# Nanobody design against a YciI family protein

The target is a YciI family protein from Fructobacillus.

Target sequence: MYLILIELKDGVKTKERINKHHSWIKKNYDNGYFLIAGPLVDKKSSGMIIADIDSIQEINSIISQDEFYPNDANYEVHKMKANFIASNL

Starting nanobody, numbered sequentially along its chain: QVQLVESGGGSVQPGGSLRLSCVVSGYILSIRFVGWFRQVPGKGLEWVSGIELFYEIPYYADSVKGRFTISQDNAKNTVYLQMNSLKPEDTAMYYCAAEEISDDPNPTYLYWGKGTQVTVSS

Predicted complex (target, then binder):
């Protein structure tokens, strides 16, 4: 399981590009790869994704399909383990 | 499915202010973008402003930049349009509309409110 932190760069966020970025999130959510995705409400142009993927190669392949990849966003990737998950989420 | 309800319209003098609200209900996780459009009788719809909901990115038409501010309150599922320095030219019926998240890179606004009237007259 991976945590992906995304920060979009200034001056690149046209509506067309944002729509493609959302479609990339939606596709991977519908396929079961993304379990949680949302903004960091206290950090500009930033979001987080919890991905149910065990391979770093698959994570990097999925990230490479984002509209802002490689130069128009910063991606921070952490391998993580969910020791506690609330049943009422 | 998704429902939009506008409020906050009214009559003001030039230079006045109003705040419009758009309450979004239904499958709100499916919504990527909420926009405001306005229509003067006998003319087409004019896009005014919009907000992208994932990153909270505001967008403005040139005619309203610096006077209007769009924002959201996630706790209330509400999008606000703060309209300052109002001019007679801003008189219109104001509609909120929403875009659904899809795998189509060129989606359209699928959901529309019934509108709220804004009148700016001396």
């Amino acid at each position: 399981m991976y945590l992906i932190l995304i920060e979009l760069k200034d001056g690149v966020k046209t509506k067309e590009r944002i729509n493609k970025h959302h479609s990339w999130i939606k596709k991977n959510y519908d396929n079961g790869y993304f379990l949680i995705a949302g903004p960091l409400v206290d950090k500009k142009s930033s979001g987080m994704i919890i991905a149910d993927i065990d391979s770093i190669q698959e994570i990097n392949s999925i990230i490479s399909q984002d509209e802002f990849y490689p130069n128009d966003a910063n991606y921070e990737v952490h391998k993580m383990k969910a020791n506690f998950i609330a049943s009422n989420l | 499915q998704v429902q939009l309800v506008e409020s906050g319209g009214g009559s003001v003098q030039p230079g006045g202010s109003l705040r419009l609200s758009c309450v979004v209900s239904g499958y709100i996780l499916s919504i990527r973008f909420v926009g405001w459009f306005r229509q003067v009788p006998g003319k087409g719809l004019e896009w005014v402003s919009g907000i992208e909901l994932f990153y909270e990115i505001p967008y403005y038409a040139d005619s309203v930049k610096g006077r209007f501010t769009i924002s959201q309150d996630n706790a209330k599922n509400t999008v606000y349009l703060q309209m300052n320095s109002l001019k007679p030219e801003d008189t219109a019926m104001y509609y909120c509309a929403a875009e659904e998240i899809s795998d189509d890179p060129n989606p359209t606004y699928l959901y529309w409110g019934k509108g709220t009237q804004v009148t700016v007259s001396s």

All structures and outcomes here are model predictions, and none has been checked by experiment.

## Round 1: Phe33Leu

Phe33, in the nanobody's CDR1, rests against target Lys15 and is changed to leucine. Per the model, binding moves downward relative to the reference, the best design so far, which here is the starting sequence. The variant has no reliable pose, so its contacts are unknown. A flat ring may support the long lysine side chain better than leucine does. Phe33 stays.

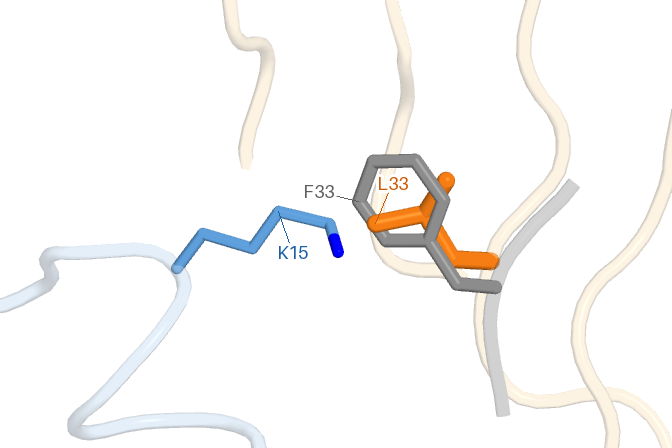
Phe33Leu beside target Lys15, with the old side chain in gray, the new one in orange and target residues in blue. Throughout, dashed lines are the polar contacts of just the one model drawn; some don't hold up in repeat predictions, and the text doesn't count them.

## Round 2: Tyr55Ser

Tyr55 in CDR2 contacts target Leu8, His21, Ser45 and Ser46, and hydrogen-bonds to His21. With serine in its place, the design is predicted to underperform the reference. The model cannot place it with confidence. Serine keeps a hydroxyl but probably lacks the bulk and reach to span these residues. Tyr55 stays.

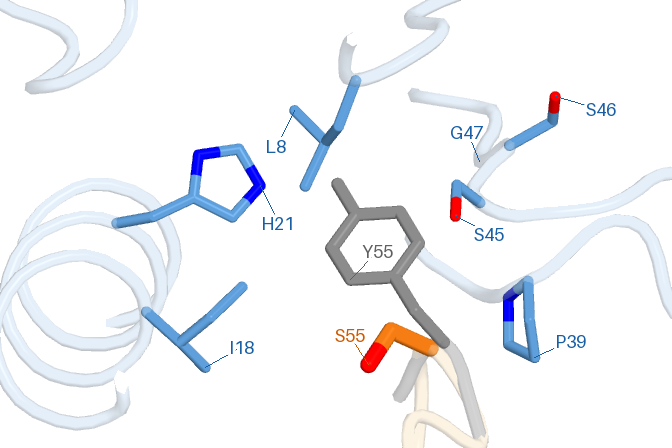
Tyr55Ser laid onto the earlier design's pose, near target Leu8, His21, Ser45 and Ser46.

## Round 3: Phe54Tyr

Phe54 in CDR2 lies against target His22, Ile25, Gly38 and Pro39. For predicted binding, changing it to tyrosine is beneficial. The ring gives up Ile25 but keeps the other contacts, and the residue now hydrogen-bonds to the Gly38 backbone. The added hydroxyl likely satisfies a polar group at the edge of the target's strand. Tyr54 enters the reference.

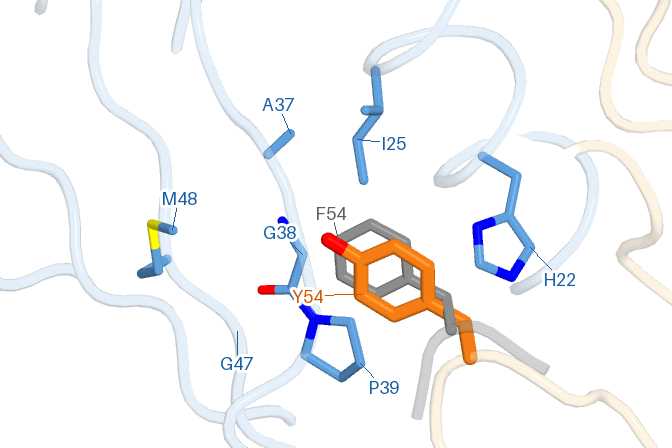
Phe54Tyr among target His22, Ile25, Gly38 and Pro39.

## Round 4: Tyr54Phe and Pro105Asp

Tyr54, bonded to target Gly38, returns to phenylalanine, while CDR3 Pro105, which touches target Lys20, becomes aspartate. With both changes in the sequence, affinity is expected to be much lower.

Phe54 loses the Gly38 bond and the His22 contact. Asp105 keeps Lys20 and hydrogen-bonds to target Ser23, and nanobody Pro107 touches target Asn19. Round 3 suggests that losing the hydroxyl accounts for some of the drop, but the aspartate's share is unknown. Neither change is kept.

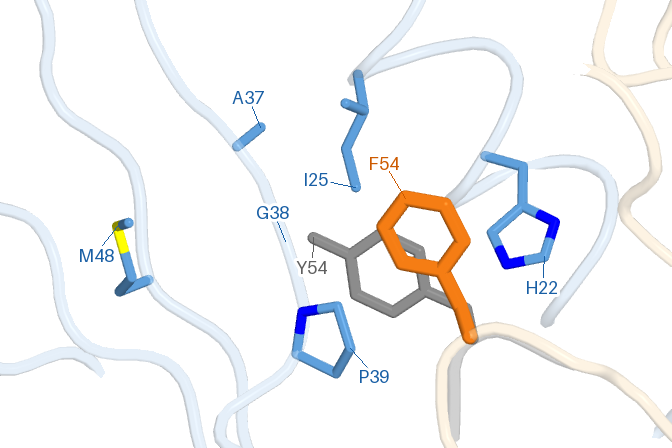
Tyr54Phe near target His22, Gly38 and Pro39.

## Round 5: Arg32His

Arg32 in CDR1 touches target His22 and hydrogen-bonds to Ser23 in the same helix. In the model, the histidine variant looks like a better binder than the reference. His32 keeps only the His22 contact, and nanobody Ser102 also loses its backbone bond to Ser23, so the contacts do not explain the gain. Removing a positive charge near a lysine-rich helix may help. His32 is carried forward.

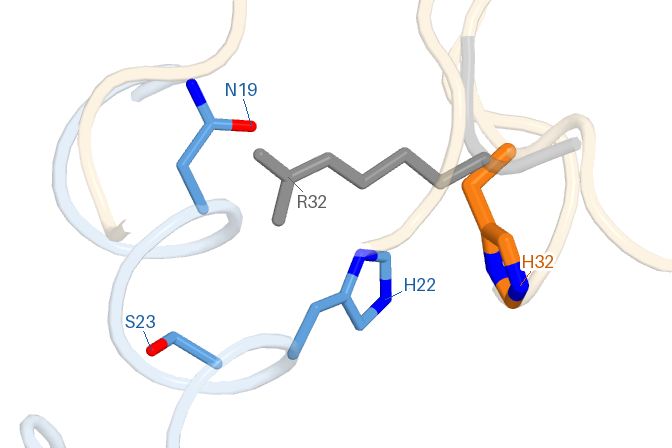
Arg32His beside target Asn19, His22 and Ser23.

## Round 6: Asp103Glu

Asp103 in CDR3 bonds to target Ser23 through its backbone, touches Lys27 and sits near the like-charged Asp30. After the change to glutamate, predicted binding moves upward.

Glu103 keeps these interactions and adds contact with Lys26 and Asp30, while nanobody Pro105 now meets Ser23. The extra methylene probably lets the side chain lie along both lysines, outweighing any repulsion from Asp30. Glu103 joins the reference.

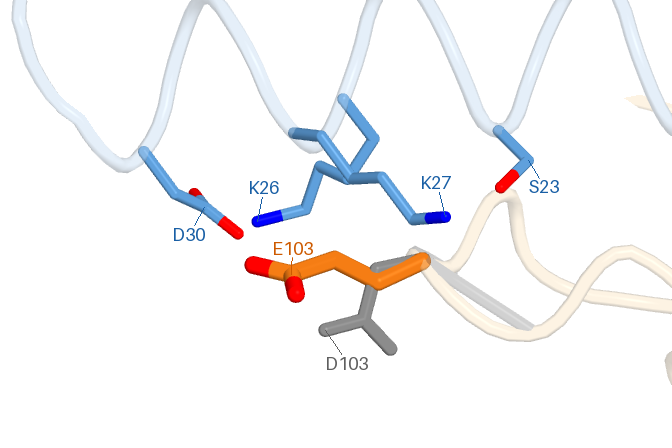
Asp103Glu with target Ser23, Lys26, Lys27 and Asp30.

## Round 7: Pro107Asn

Pro107 in CDR3 leans on target Asn19. With asparagine here, the design falls far short of the reference in the prediction.

Asn107 makes no lasting target contact. Nanobody Tyr54 loses Gly38 and Glu103 loses its Ser23 bond, although His32 and Ile101 pick up interactions with the helix. Such scattered effects suggest that proline's rigid ring sets the loop's shape and, through it, how the whole nanobody sits. Pro107 stays.

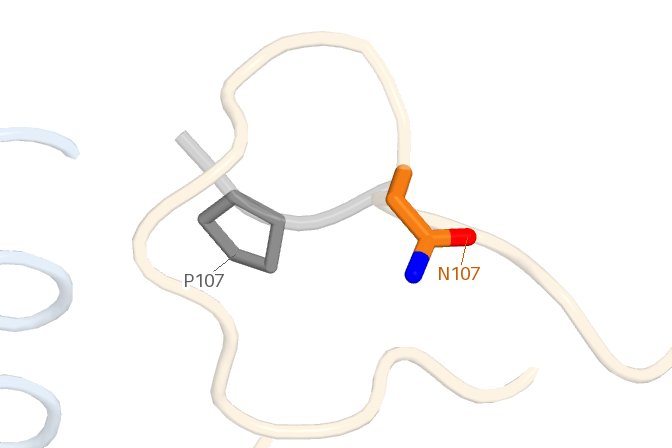
Pro107Asn with the old binder laid onto the new pose, where no target residue is close enough to be drawn.

## Round 8: Glu103Lys and Pro107Leu

Glu103, which runs along target Lys26, Lys27 and Asp30, becomes lysine, and Pro107, next to target Asn19, becomes leucine. For modelled binding, the pair is strongly detrimental.

Lys103 keeps those neighbors but loses the Ser23 backbone bond, and Leu107 has no stable partner. In CDR2, Tyr54 again loses Gly38, and Tyr55 no longer rests against target His21. The shift resembles round 7, which points to the missing proline, though a positive charge beside the target's lysines could also cost. Both changes are dropped.

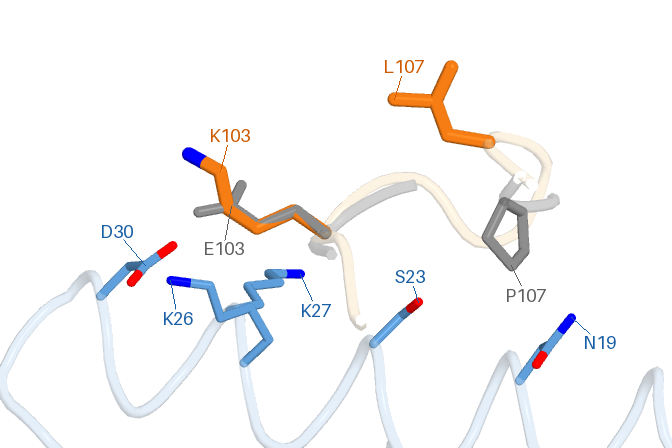
Glu103Lys and Pro107Leu near target Asn19, Ser23, Lys26, Lys27 and Asp30.

## Round 9: Pro105Leu

Pro105 now touches target Lys20 and Ser23. Once leucine replaces it, affinity is predicted to be much lower. Leu105 retains only Lys20. Nanobody Glu103 loses Lys26, Asp30 and its backbone bond to Ser23, which bonds to nanobody Ser102 instead. Proline probably holds this stretch of CDR3 in register with the helix, and it stays.

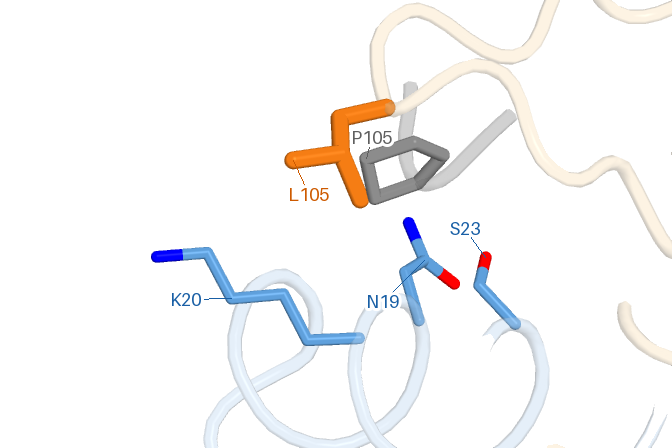
Pro105Leu beside target Asn19, Lys20 and Ser23.

## Round 10: Glu52Met and Glu103Asp

Glu52 in CDR2 contacts target Ile18 and hydrogen-bonds to His22. It becomes methionine, while Glu103, beside target Lys26 and Lys27, reverts to aspartate. The variant looks like a far worse binder than the reference in the model.

Met52 keeps Ile18 but loses the His22 bond, and Asp103 no longer reaches Lys26 or Asp30. Nanobody Tyr54 trades target Gly38 for Val41, and Tyr55 loses its His21 bond. Undoing round 6 likely contributes, and losing the carboxylate at 52 may unsettle CDR2, but the effects cannot be separated. The reference stands.

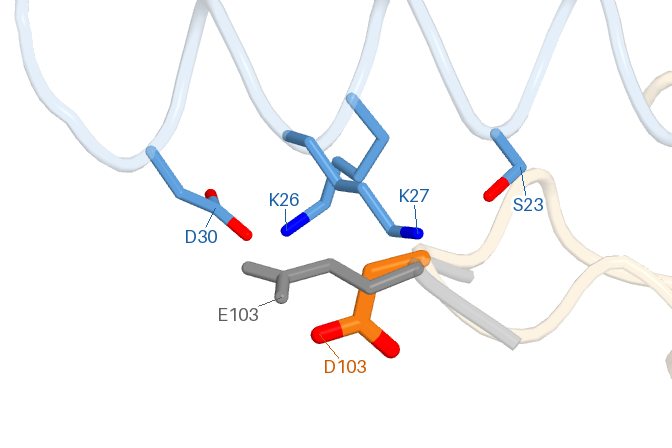
Glu103Asp with target Ser23, Lys26, Lys27 and Asp30.

## Round 11: Tyr54Leu

Tyr54 sits against target His22, Gly38 and Pro39, with its bond to the Gly38 backbone. With leucine here, computed binding moves sharply downward. Leu54 touches His22 and Pro39 but loses Gly38 altogether, and CDR3 sheds contacts with target Ser23 and Asp30. Together with round 3, this suggests that the site wants a ring tipped with a hydroxyl, beyond simple hydrophobic bulk. Tyr54 stays.

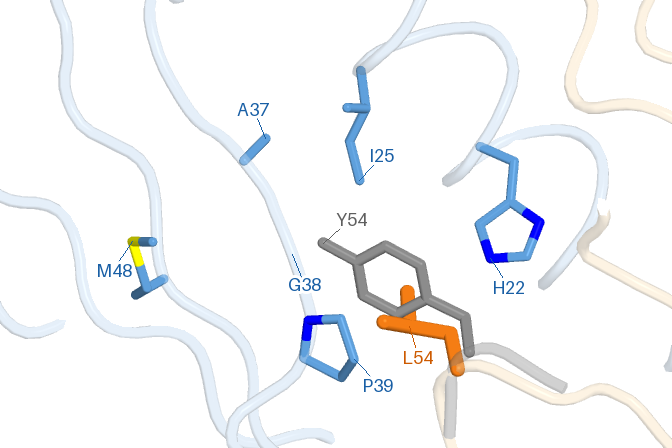
Tyr54Leu among target His22, Gly38 and Pro39.

## Round 12: Glu52Asp and Ile101Phe

Glu52, which touches target Ile18 and bonds to His22, is shortened to aspartate. CDR3 Ile101, also against His22, becomes phenylalanine. This combination is predicted to outperform the reference.

Both new residues keep their predecessors' partners, and Pro105 loses target Ser23, so the contacts offer no clear explanation. A shorter acid might hold the His22 bond more firmly, or a ring might fit the histidine better. Neither change is tried alone, and both are carried forward.

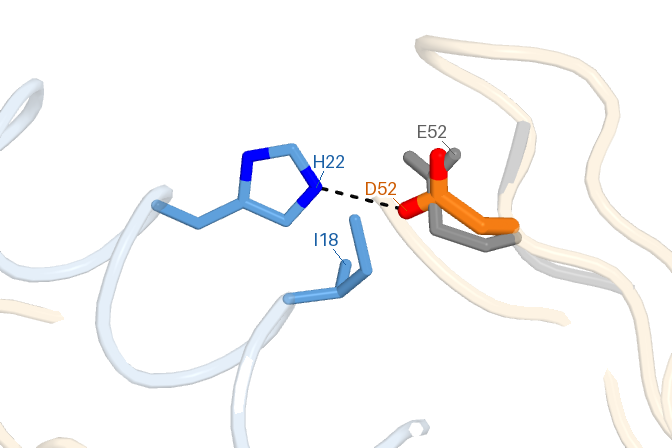
Glu52Asp beside target Ile18 and His22.

## Round 13: Ser102Thr

Ser102 in CDR3 only grazes target His22, Ser23 and Lys26. For predicted binding, the change to threonine is about neutral. Thr102 is just as loosely engaged, so its extra methyl group probably finds little to fill. The reference keeps Ser102.

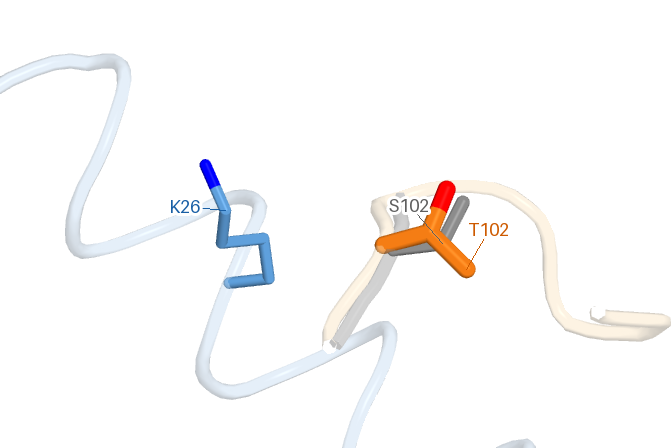
Ser102Thr near target Lys26.

## Round 14: Pro105Leu

The change from round 9 is applied to the current reference, where Pro105 touches only target Lys20. With leucine in the sequence, affinity is expected to be lower. Leu105 still meets Lys20, so the contacts do not account for the decline. Proline's restraint on the backbone remains a plausible reason, and Pro105 stays.

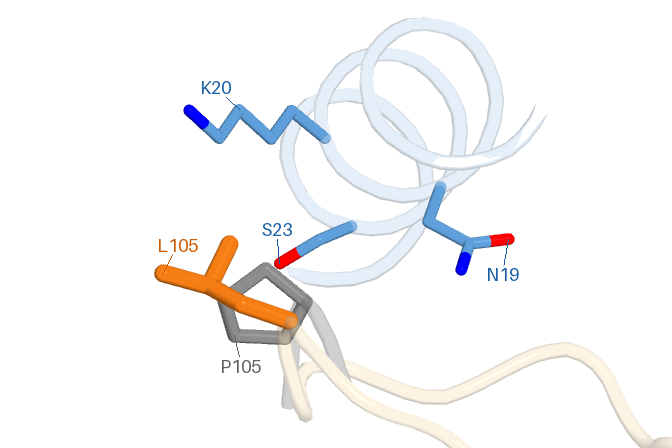
Pro105Leu next to target Asn19, Lys20 and Ser23.

## Round 15: Ser102Asp

Ser102, in marginal contact with target His22, Ser23 and Lys26, becomes aspartate. In the model, the variant looks like neither a better nor a worse binder than the reference. Asp102 brushes the same residues and forms no salt bridge with Lys26. As with threonine, the side chain seems too peripheral to matter much. Ser102 stays.

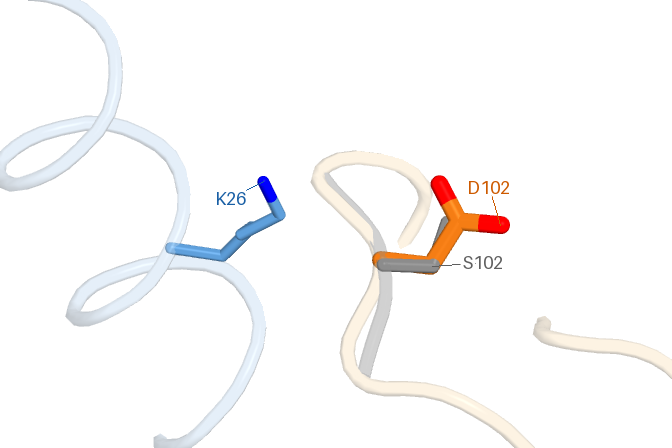
Ser102Asp near target Lys26.

## Round 16: Tyr55Gln

Tyr55 now contacts target Leu8, Ile18, His21, His22, Ser45 and Ser46, and bonds to His21. After the change to glutamine, predicted binding moves steeply downward, and no dependable pose emerges. Glutamine is longer than the serine of round 2 and can also hydrogen-bond, so what both lack is probably the broad aromatic surface. Tyr55 stays.

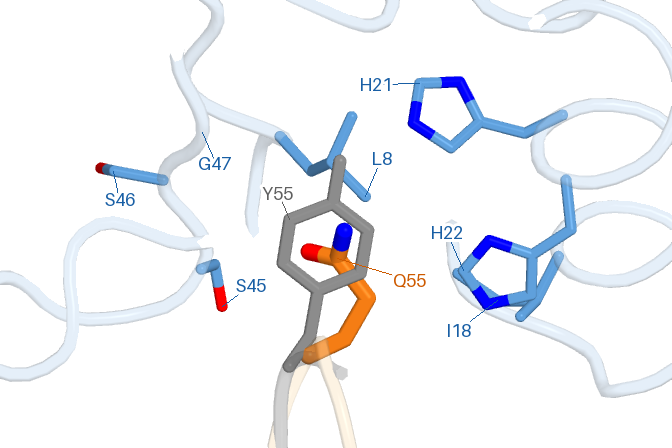
Tyr55Gln laid onto the earlier design's pose, among target Leu8, Ile18, His21, His22, Ser45 and Ser46.

## Round 17: Tyr59Glu

Tyr59 in CDR2 hydrogen-bonds to the backbone of target Lys13 and lies against Thr14 and Lys15. The glutamate variant is predicted to underperform the reference by a wide margin, and its placement is uncertain. An acid might seem suited to the nearby lysines, but it probably cannot replace tyrosine's ring and hydrogen-bond donor. Tyr59 stays.

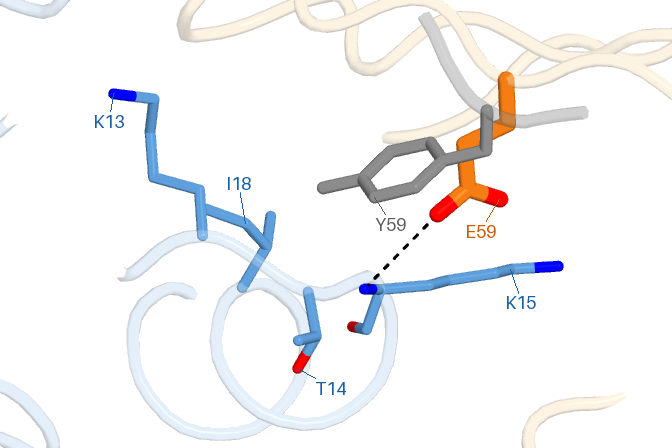
Tyr59Glu near target Lys13, Thr14, Lys15 and Ile18.

## Round 18: Asp104Trp and Pro105Leu

In CDR3, Asp104, which just skims target Ser23, becomes tryptophan, and Pro105, against target Lys20, becomes leucine. For computed binding, the pair is highly detrimental.

Neither new residue holds a persistent target contact. Nanobody Glu103 loses Lys27 and Asp30, while Phe101 gains Lys26. Leucine alone is already unfavorable in round 14, and the bulky tryptophan may displace the loop further. Neither change is kept.

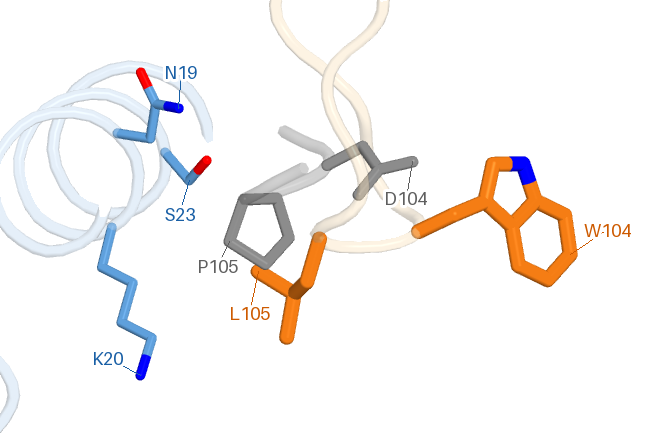
Asp104Trp and Pro105Leu near target Asn19, Lys20 and Ser23.

## The final design

The best design overall comes from round 12 and carries Arg32His, Glu52Asp, Phe54Tyr, Ile101Phe and Asp103Glu. It is predicted to bind far better than the starting nanobody, and the model is confident in its interface.

Final sequence: QVQLVESGGGSVQPGGSLRLSCVVSGYILSIHFVGWFRQVPGKGLEWVSGIDLYYEIPYYADSVKGRFTISQDNAKNTVYLQMNSLKPEDTAMYYCAAEEFSEDPNPTYLYWGKGTQVTVSS

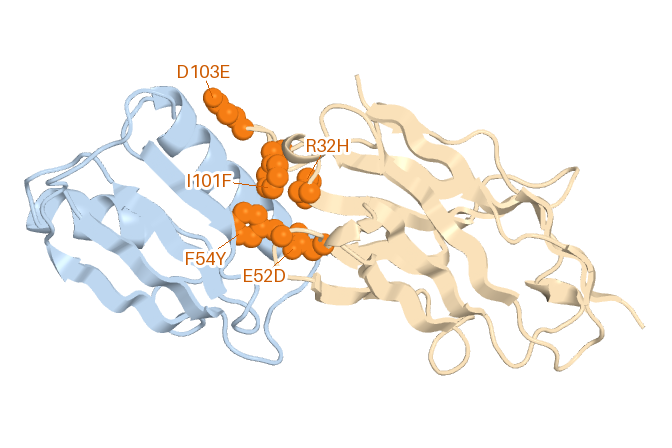
The whole final complex, with the target in pale blue, the binder in pale orange and side chains that differ from the start as orange spheres.

## What this target wants from a binder

The predictions favor aromatic residues around the target helix that carries His21 and His22. Nanobody Tyr55 fills the site by His21, Tyr54 bonds to the Gly38 backbone and Tyr59 bonds to the Lys13 backbone. Phe33 supports target Lys15, which also forms a salt bridge with nanobody Glu99, a position never varied.

Around target His22, the favored set is histidine at nanobody position 32, a hydrogen-bonding acid at 52 and phenylalanine at 101, though Asp52 and Phe101 are supported only as a pair. At 103, the model prefers glutamate, long enough to reach both target Lys26 and Lys27. Prolines at 105 and 107 appear to keep CDR3 aligned with the helix, while 102 accepts serine, threonine or aspartate about equally.

The predictions argue against replacing the aromatics at 33, 54, 55 and 59 with non-aromatic side chains, removing the hydroxyl at 54, shortening Glu103 or giving up either proline.